# Reading a minibinder's interface with a fatty acid-binding protein

The target, a fatty acid-binding protein from Parasitiformes: MAAAFVGKWKLHESENFDEFLKALGVGLAWRKLGQTSKPTVEIKVEGDDWSIKTHTMLKTSELKFTLGKEFDEDRMDGSRVKSKVTLEDGKLVQKQSGDKEVTIVREVKDNALHVVCSIDDVVSTRKYLKE

The starting minibinder, 80 residues long: SSAASARMQREQERFLRRLKKAKSKRERKRLAKKMMRKMANFLSEQTGQVVVLEDDDFDDVPYGKNAAKIFEAQMKAVFQ

A model of the two together, with the target as the first chain:
Amino acid sequence: MAAAFVGKWKLHESENFDEFLKALGVGLAWRKLGQTSKPTVEIKVEGDDWSIKTHTMLKTSELKFTLGKEFDEDRMDGSRVKSKVTLEDGKLVQKQSGDKEVTIVREVKDNALHVVCSIDDVVSTRKYLKE
Amino acid sequence: SSAASARMQREQERFLRRLKKAKSKRERKRLAKKMMRKMANFLSEQTGQVVVLEDDDFDDVPYGKNAAKIFEAQMKAVFQ
Repeated sequence: MAAAFVGKWKLHESENFDEFLKALGVGLAWRKLGQTSKPTVEIKVEGDDWSIKTHTMLKTSELKFTLGKEFDEDRMDGSRVKSKVTLEDGKLVQKQSGDKEVTIVREVKDNALHVVCSIDDVVSTRKYLKE
Repeated sequence: SSAASARMQREQERFLRRLKKAKSKRERKRLAKKMMRKMANFLSEQTGQVVVLEDDDFDDVPYGKNAAKIFEAQMKAVFQ
């Protein structure tokens, strides 16, 4: 289950990500910059310790966490939120607490990494293919 | 190229330092517009896909005292 996530993934499809970012208060200039970049995501797993690195031509960043253990995260609206990631029925579920809850669900099916981002009633789906 | 990307990331770091030191909203806006247009030009060059930021595109970008923190978080997030 966790092993299926391991590897390098390239963004292939994206739906409604602009509206997701807008709902988080991200300005239009930033959203335009984001629309053009095509990230590669590298996932590594050691036991319950995960690393999700995102590479673009503009930025390399890394999210590191231990399953079930809460951590602090800076959210794009400038707030500091508590985040926790669990593995539930083969889905990697990240919940960010704050004035609005954000949920990011990652799942590997048919050799594709599917990422669903939710805030309120706004849902974005992104599909990455294995490199 | 990875060298060009590394150079762009160093420019982003310098920009964030300048943004933290800026004393006015106007100065933060000027710095932010300049940096974001550099990023747009860089993307245009590297992808062949034209990215142009118009003046109105910056109307809803925050330039308050927390601007540097917000920009750093947004740079990480919009590229996921």

The target's site includes a largely nonpolar helical face (Ala29, Trp30, Leu33), a loop bearing Met57 and Leu58, a stretch from Asp74 to Met76, and a pocket containing Phe17 and Arg126. The binder meets it with three helices, a loop between helices 2 and 3, and its C-terminal tail. All structures and binding effects here are computed predictions, and experiments might tell a different story.

## The binder's loop and helices

What happens when D60E lengthens an acidic side chain in the binder's loop?

Predicted binding is essentially unchanged, and the starting design remains the parent sequence. Binder Asp60 rests against target Gly27 and hydrogen-bonds to the backbone of target Leu28, whereas glutamate only grazes that stretch. These contacts appear to be dispensable.

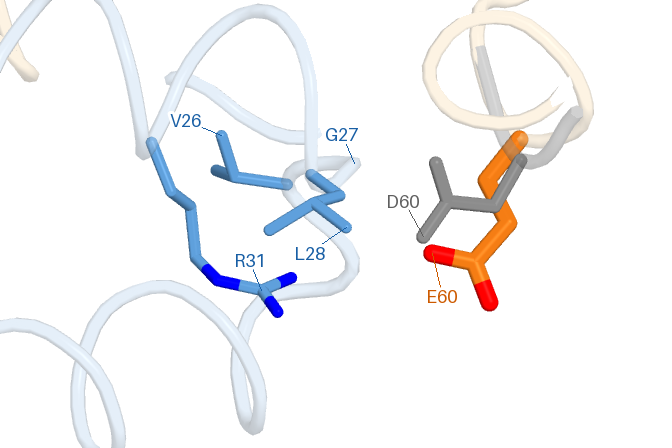
D60E beside target Val26, Gly27, Leu28 and Arg31, with the old side chain gray, the new one orange and the target's residues blue. In every panel, a dashed line is a polar contact in that particular model; a bond that most other predictions lack is treated as absent in the text.

How does Q9K/Q74N, in helices 1 and 3, compare?

It ranks better and becomes the parent sequence. Binder residue 9 shifts from target Lys59 to Leu58. The shorter binder Asn74 still touches target Trp30, but gives up glutamine's hydrogen bonds and its contacts with target Val26 and Met76. Binder Met75 also reaches target Lys59. The contacts do not readily explain the gain, and neither swap is tested alone.

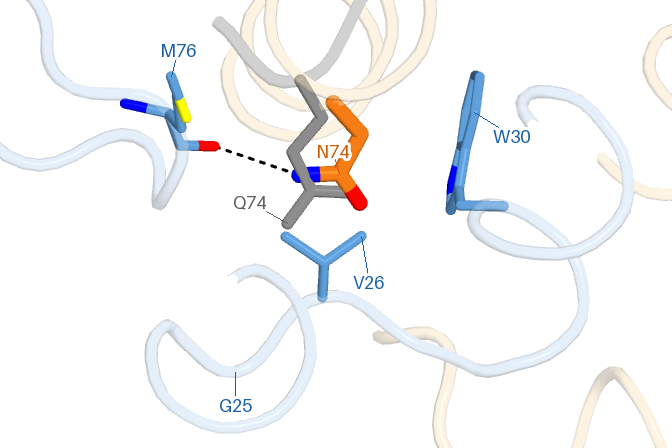
Q74N with target Gly25, Val26, Trp30 and Met76.

What does reversing a charge on helix 1 with E11K do?

The variant ranks about the same and is set aside. Neither glutamate nor lysine keeps in touch with the target, which probably explains the indifference.

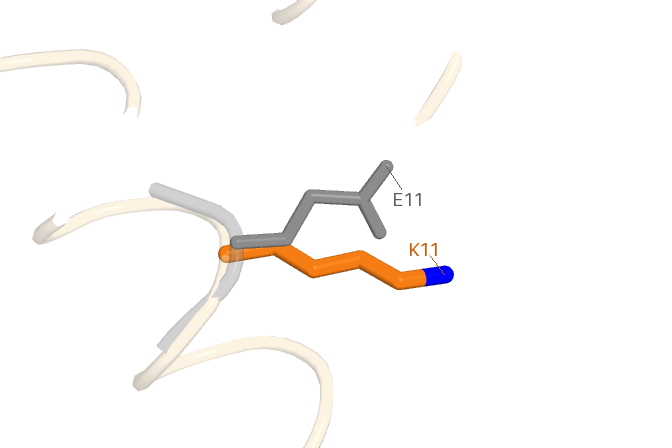
E11K, with no target residue near enough to draw.

How does the binder fare with Q12A/L53E/D57P/D60S, in helix 1 and the loop?

Predicted binding is reduced, so the parent sequence stays. Binder Leu53 lies against target Ala29, Lys32 and Leu33, while glutamate leaves that patch. Binder Asp57 makes a salt bridge to target Lys32 and a backbone hydrogen bond with target Ala29; proline, lacking both a charge and a backbone NH, makes neither. Binder residues 12 and 60 also disengage, but the losses at 53 and 57 seem likelier causes.

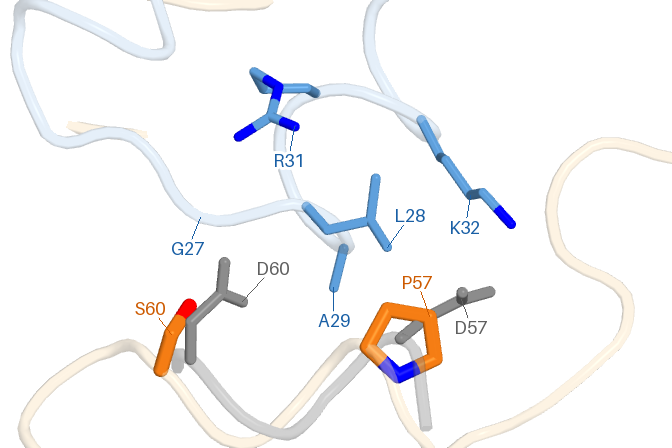
D57P and D60S with target Gly27, Leu28, Ala29 and Lys32.

Where does A40E/K69Q, in helices 2 and 3, rank?

It ranks worse and is dropped. Binder residue 40 only brushes target Leu33 in either form, and binder Gln69 actually adds a hydrogen bond to the backbone of target Gly78. The contacts offer no clear cause, though placing an acid beside leucine or removing lysine's charge could be costly.

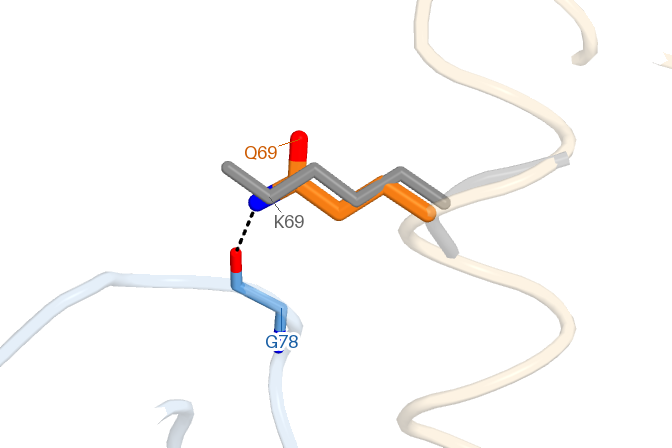
K69Q with target Gly78.

## Helix 2, the C-terminal end and their surroundings

What follows from S5V/L43Y/D60I/V78Q, spread over all three helices and the loop?

Predicted binding is greatly reduced, and nothing carries forward. Binder Val78 fits against target Trp30 and Gly34, whereas polar glutamine merely skims target Met76. Binder Tyr43 keeps leucine's partners and adds target Met57, while binder residues 5 and 60 lose their hydrogen bonds to the target backbone. Losing valine's nonpolar fit is a plausible cause, although the swaps cannot be separated.

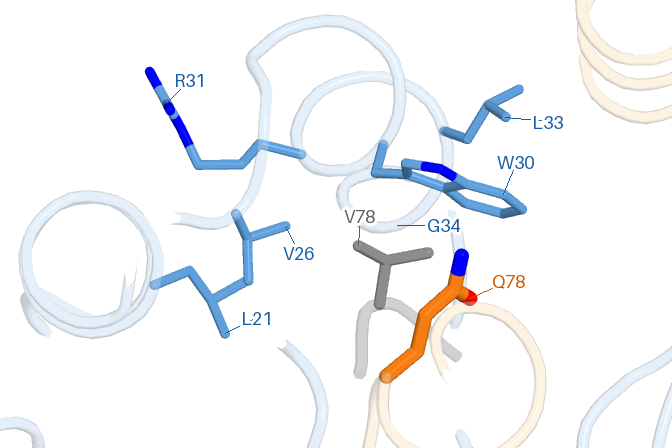
V78Q with target Leu21, Trp30, Leu33 and Gly34.

And what of T47H/F71W/A73D/Q80V, running from helix 2 to the tail?

This variant ranks far worse and is discarded. Binder Asp73 brings a negative charge close to target Asp74, a likely source of repulsion. Meanwhile, binder Leu43 and Leu53 both lose target Leu33. Binder His47 meets target Thr36 and Lys38, binder Trp71 retains target Trp30, and binder Val80 adds target Met76 and a backbone hydrogen bond to target Tyr128. New contacts evidently do not guarantee a better rank.

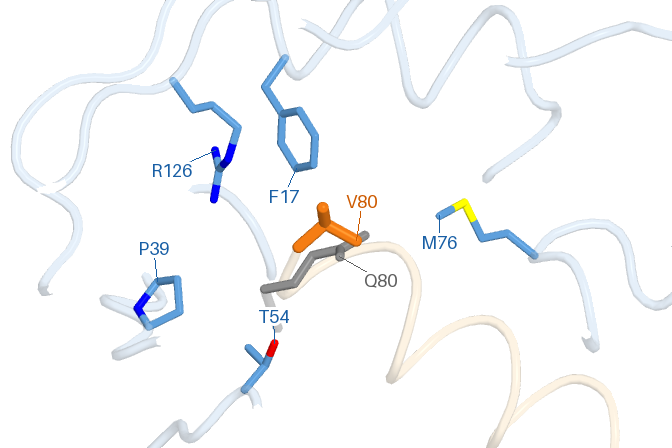
Q80V with target Phe17, Pro39, Thr54, Met76 and Arg126.

How does helix 2 take the pair L43Y/T47Q?

The pair ranks worse, leaving the parent sequence in place. Binder Leu43 spans target Leu33 and Leu58; tyrosine keeps the latter but trades the former for target Ser37 and Met57. Binder Gln47 also settles against target Met57, and binder Leu53 loses target Leu33. Both variants containing Tyr43 do poorly, suggesting that its bulk fits badly, though it never appears alone.

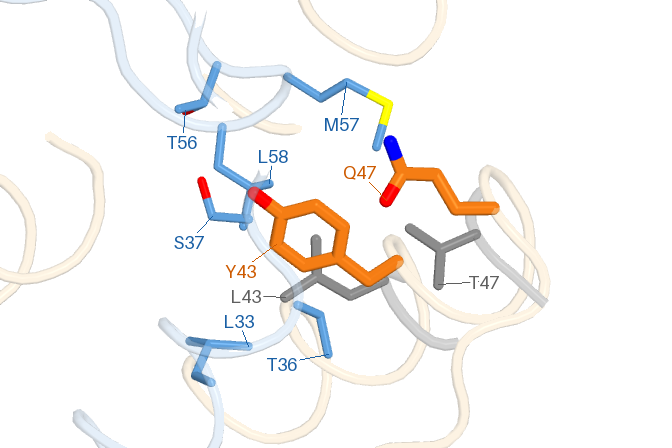
L43Y and T47Q with target Leu33, Thr36, Ser37, Met57 and Leu58.

What is the effect of S5R/D60A, in helix 1 and the loop?

Predicted binding stays about level, and the swaps are not kept. The hydrogen bonds from binder Ser5 and Asp60 to the backbones of target Met57 and Leu28 give way to glancing contacts. This tolerance suggests that other positions drive the earlier setbacks involving these two.

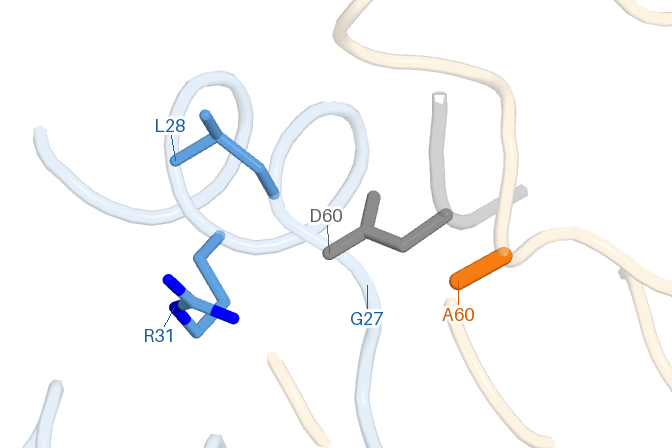
D60A with target Gly27, Leu28 and Arg31.

How does Q12L/V52N/A73Y/V78Y, in helix 1, the loop and helix 3, turn out?

It ranks worse and is not adopted. Binder Leu12 gains a firmer hold on target Leu58, binder Asn52 makes a backbone hydrogen bond to target Lys32, and binder Tyr73 hydrogen-bonds to target Asp74. However, binder Tyr78 leaves target Trp30 for Leu33 and Ser37, while binder Met39, Phe42 and Phe79 lose target Leu58, Met57 and Gly34, respectively. A large ring in valine's place may disturb the surrounding fit.

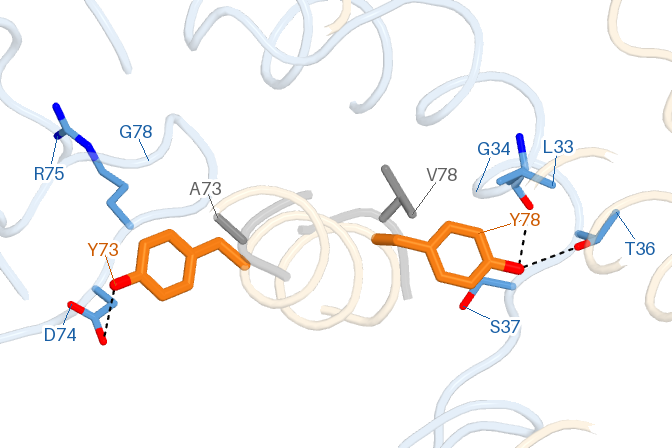
V78Y and A73Y with target Leu33, Gly34, Ser37, Asp74 and Arg75.

## Helix 3 and the other helical surfaces

What comes of F42Y/D57E/K69R/A73L, in helix 2, the loop and helix 3?

Predicted binding is about unchanged, so the parent sequence stands. Binder Tyr42 still covers target Met57 and Leu58, and binder Glu57 preserves the salt bridge and backbone hydrogen bond. Binder Arg69 pairs with target Asp74, which binder Leu73 also reaches. Contacts lost at binder positions 5, 9 and 60 accompany these gains, and the individual effects remain unclear.

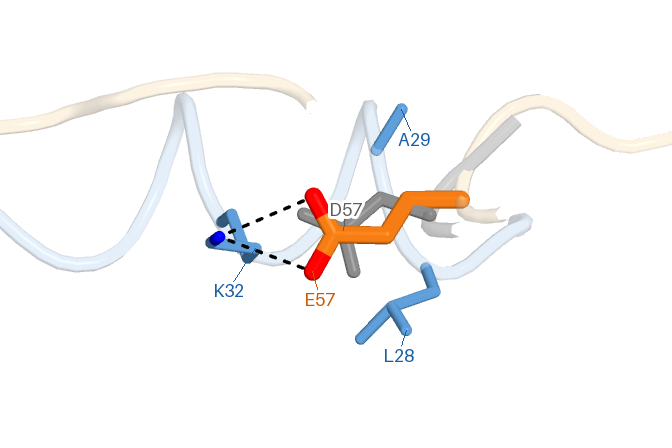
D57E with target Leu28, Ala29 and Lys32.

What happens when A77L enlarges a nonpolar side chain on helix 3?

Predicted binding is improved, and A77L joins the parent sequence. Both alanine and leucine touch target Met76, but leucine probably fills the space beside that greasy side chain more fully. Binder Asn74 now reaches target Met76 too, while binder Asp60 loses its contacts. Because the swap comes alone, the credit belongs to it.

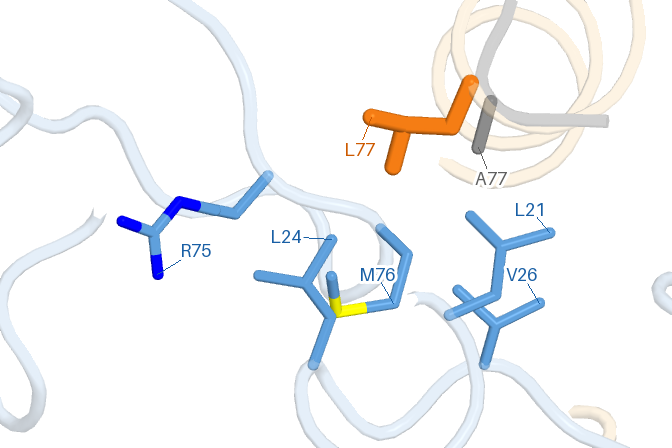
A77L with target Leu21, Leu24, Val26, Arg75 and Met76.

Where does K20R/R26A, in helices 1 and 2, leave the design?

It ranks about level with the parent sequence and is not retained. Neither binder position engages the target before or after, so the swaps presumably leave the interface alone.

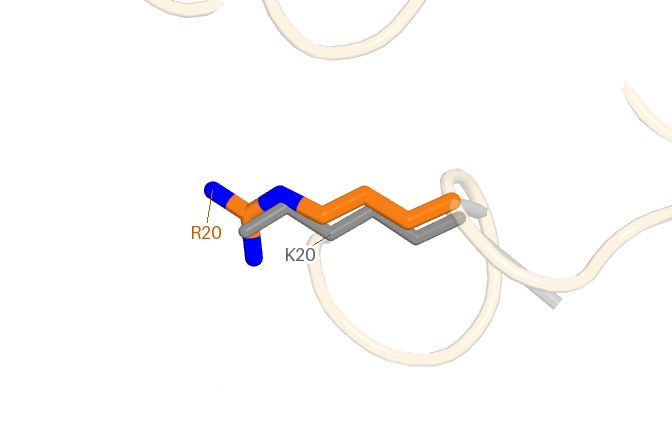
K20R, with no target residue within drawing range.

How does M36R/M39F/V61A/K69Q, in helix 2, the loop and helix 3, perform?

It ranks far worse and is rejected. The variant cannot be placed reliably on the target, so its contacts are unknown. In the parent sequence, binder Met36 and Met39 both cover target Trp30 and Leu33, binder Val61 grazes that tryptophan, and binder Lys69 hydrogen-bonds to the backbone of target Gly78. Replacing flexible methionines with a charge and a rigid ring plausibly disrupts the nonpolar center.

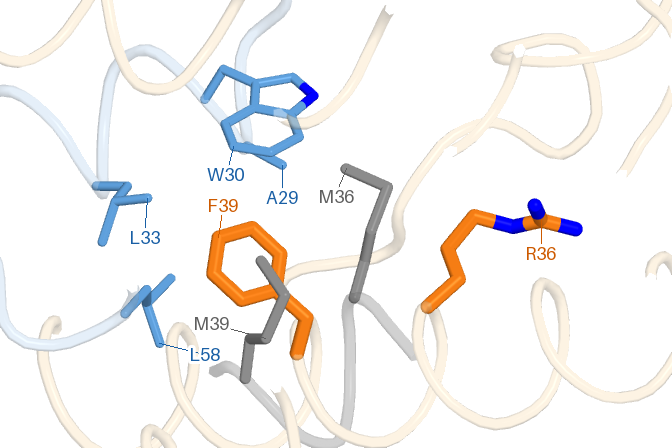
M39F and M36R with target Ala29, Trp30, Leu33 and Leu58.

What results from Q12I/V50E/D59G/A73L, in helix 1, the loop and helix 3?

The variant ranks better, and all four swaps enter the parent sequence. Binder Leu73 lies along target Asp74, Arg75 and Met76, which alanine hardly reaches. Binder Ile12 gives up a hydrogen bond to the backbone of target Leu58, and binder residues 50 and 59 stay off the target. Binder Val51, Met75 and Leu77 gain target Leu33, Leu58 and Val26, respectively. Closer nonpolar packing may explain the result, but A73L also appears in an earlier neutral variant and cannot take sole credit.

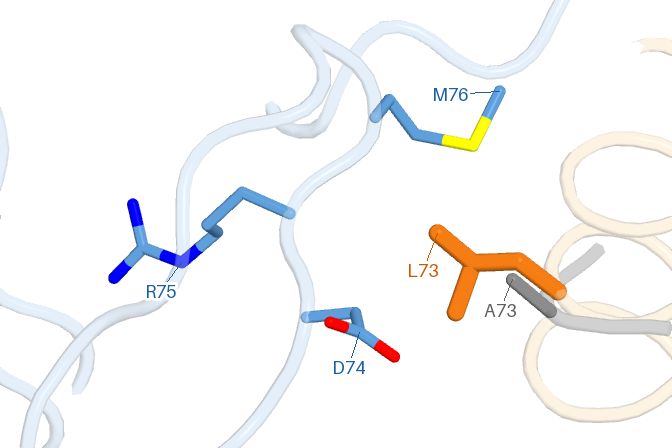
A73L with target Asp74, Arg75 and Met76.

## The pocket and its rim

How does the design respond to K69E/Q80L, in helix 3 and the tail?

Predicted binding is reduced, and the pair is left behind. Binder Lys69 now has a salt bridge to target Asp74, which glutamate cannot make. Binder Leu80 keeps target Phe17 and Arg126 while adding target Ile104 and Tyr128, but binder Met8 and Met75 lose target Leu58. The charge reversal is a reasonable, unproven explanation.

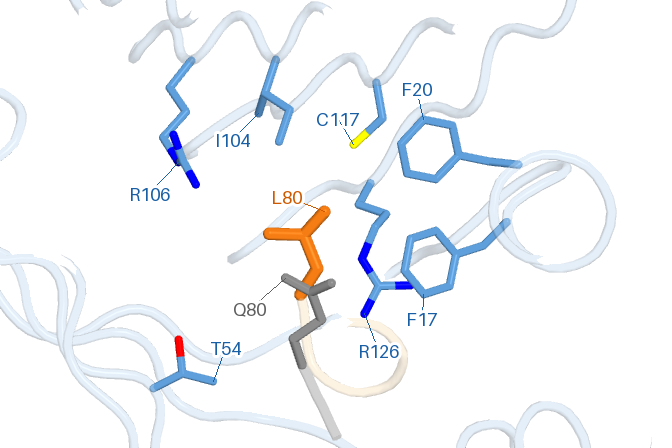
Q80L with target Phe17, Phe20, Ile104 and Arg126.

What does K9A/Q46R/V51A/I70R do across the three helices and the loop?

It ranks worse, so the parent sequence holds. The alanines remove binder Lys9's contact with target Leu58 and binder Val51's with target Leu33. Binder Arg46 stays on target Met57, and binder Arg70 hydrogen-bonds to the backbone of target Met76. Since binder Phe42 and Leu43 also slip off target Met57 and Leu33, respectively, thinner nonpolar coverage may be responsible.

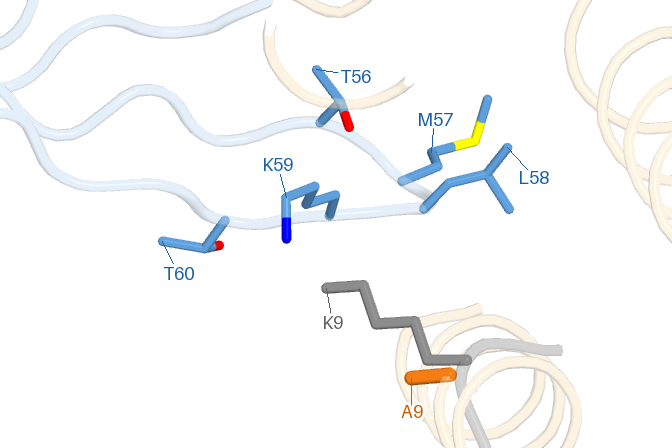
K9A with target Thr56, Met57, Leu58 and Lys59.

How does V51Y/F71L, in the loop and helix 3, compare?

Predicted binding is sharply reduced, and neither swap is kept. Binder Tyr51 sits against target Thr36 instead of Leu33. Binder Thr47 and Gln49 lose that threonine, and binder Val52 loses its backbone hydrogen bond to target Lys32. Binder Leu71 still meets target Trp30, but without an aromatic ring. A displaced loop, poorer packing against tryptophan or both could account for the drop.

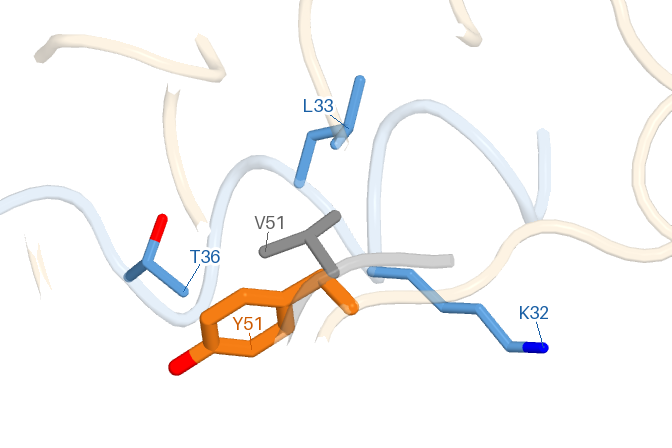
V51Y with target Lys32, Leu33 and Thr36.

## The whole interface

The best design carries Q9K/Q12I/V50E/D59G/A73L/Q74N/A77L. It ranks far better than the start, and its interface is predicted with confidence.

Its sequence: SSAASARMKREIERFLRRLKKAKSKRERKRLAKKMMRKMANFLSEQTGQEVVLEDDDFGDVPYGKNAAKIFELNMKLVFQ

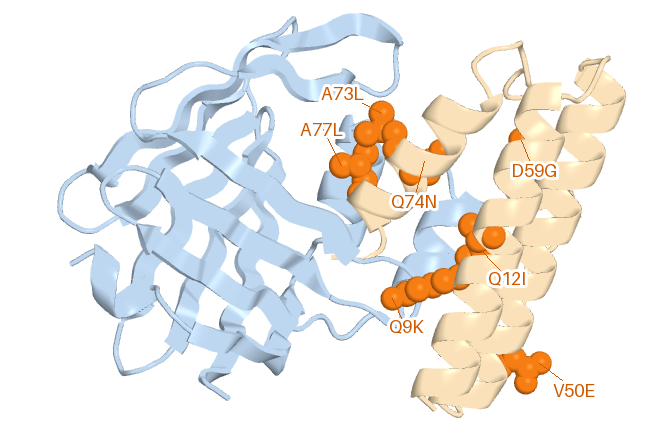
The final complex, with the target pale blue, the binder pale orange and side chains that differ from the start as orange spheres.

The predictions favor a well-fitted nonpolar surface over target Trp30, Leu33 and Leu58. Binder Met36, Met39, Leu43, Val51, Leu53, Phe71, Met75, Val78 and Phe79 supply it, with an aromatic residue at binder position 42 covering target Met57. Beside target Met76, leucine at binder position 77 has the clearest support, and leucine at 73 is compatible.

Among polar contacts, the predictions appear to favor an acid at binder position 57 facing target Lys32 and a positive side chain at 69 near target Asp74. The backbone of binder residue 80 holds target Arg126. Binder positions 5, 11, 20, 26 and 60 tolerate at least some change.

The warnings come from combined swaps and are therefore tentative. On the binder, the predictions disfavor tyrosine at 43, 51 or 78, charged or polar replacements at 36, 53 or 78, proline at 57, and acids at 69 or 73 beside the target's Asp74.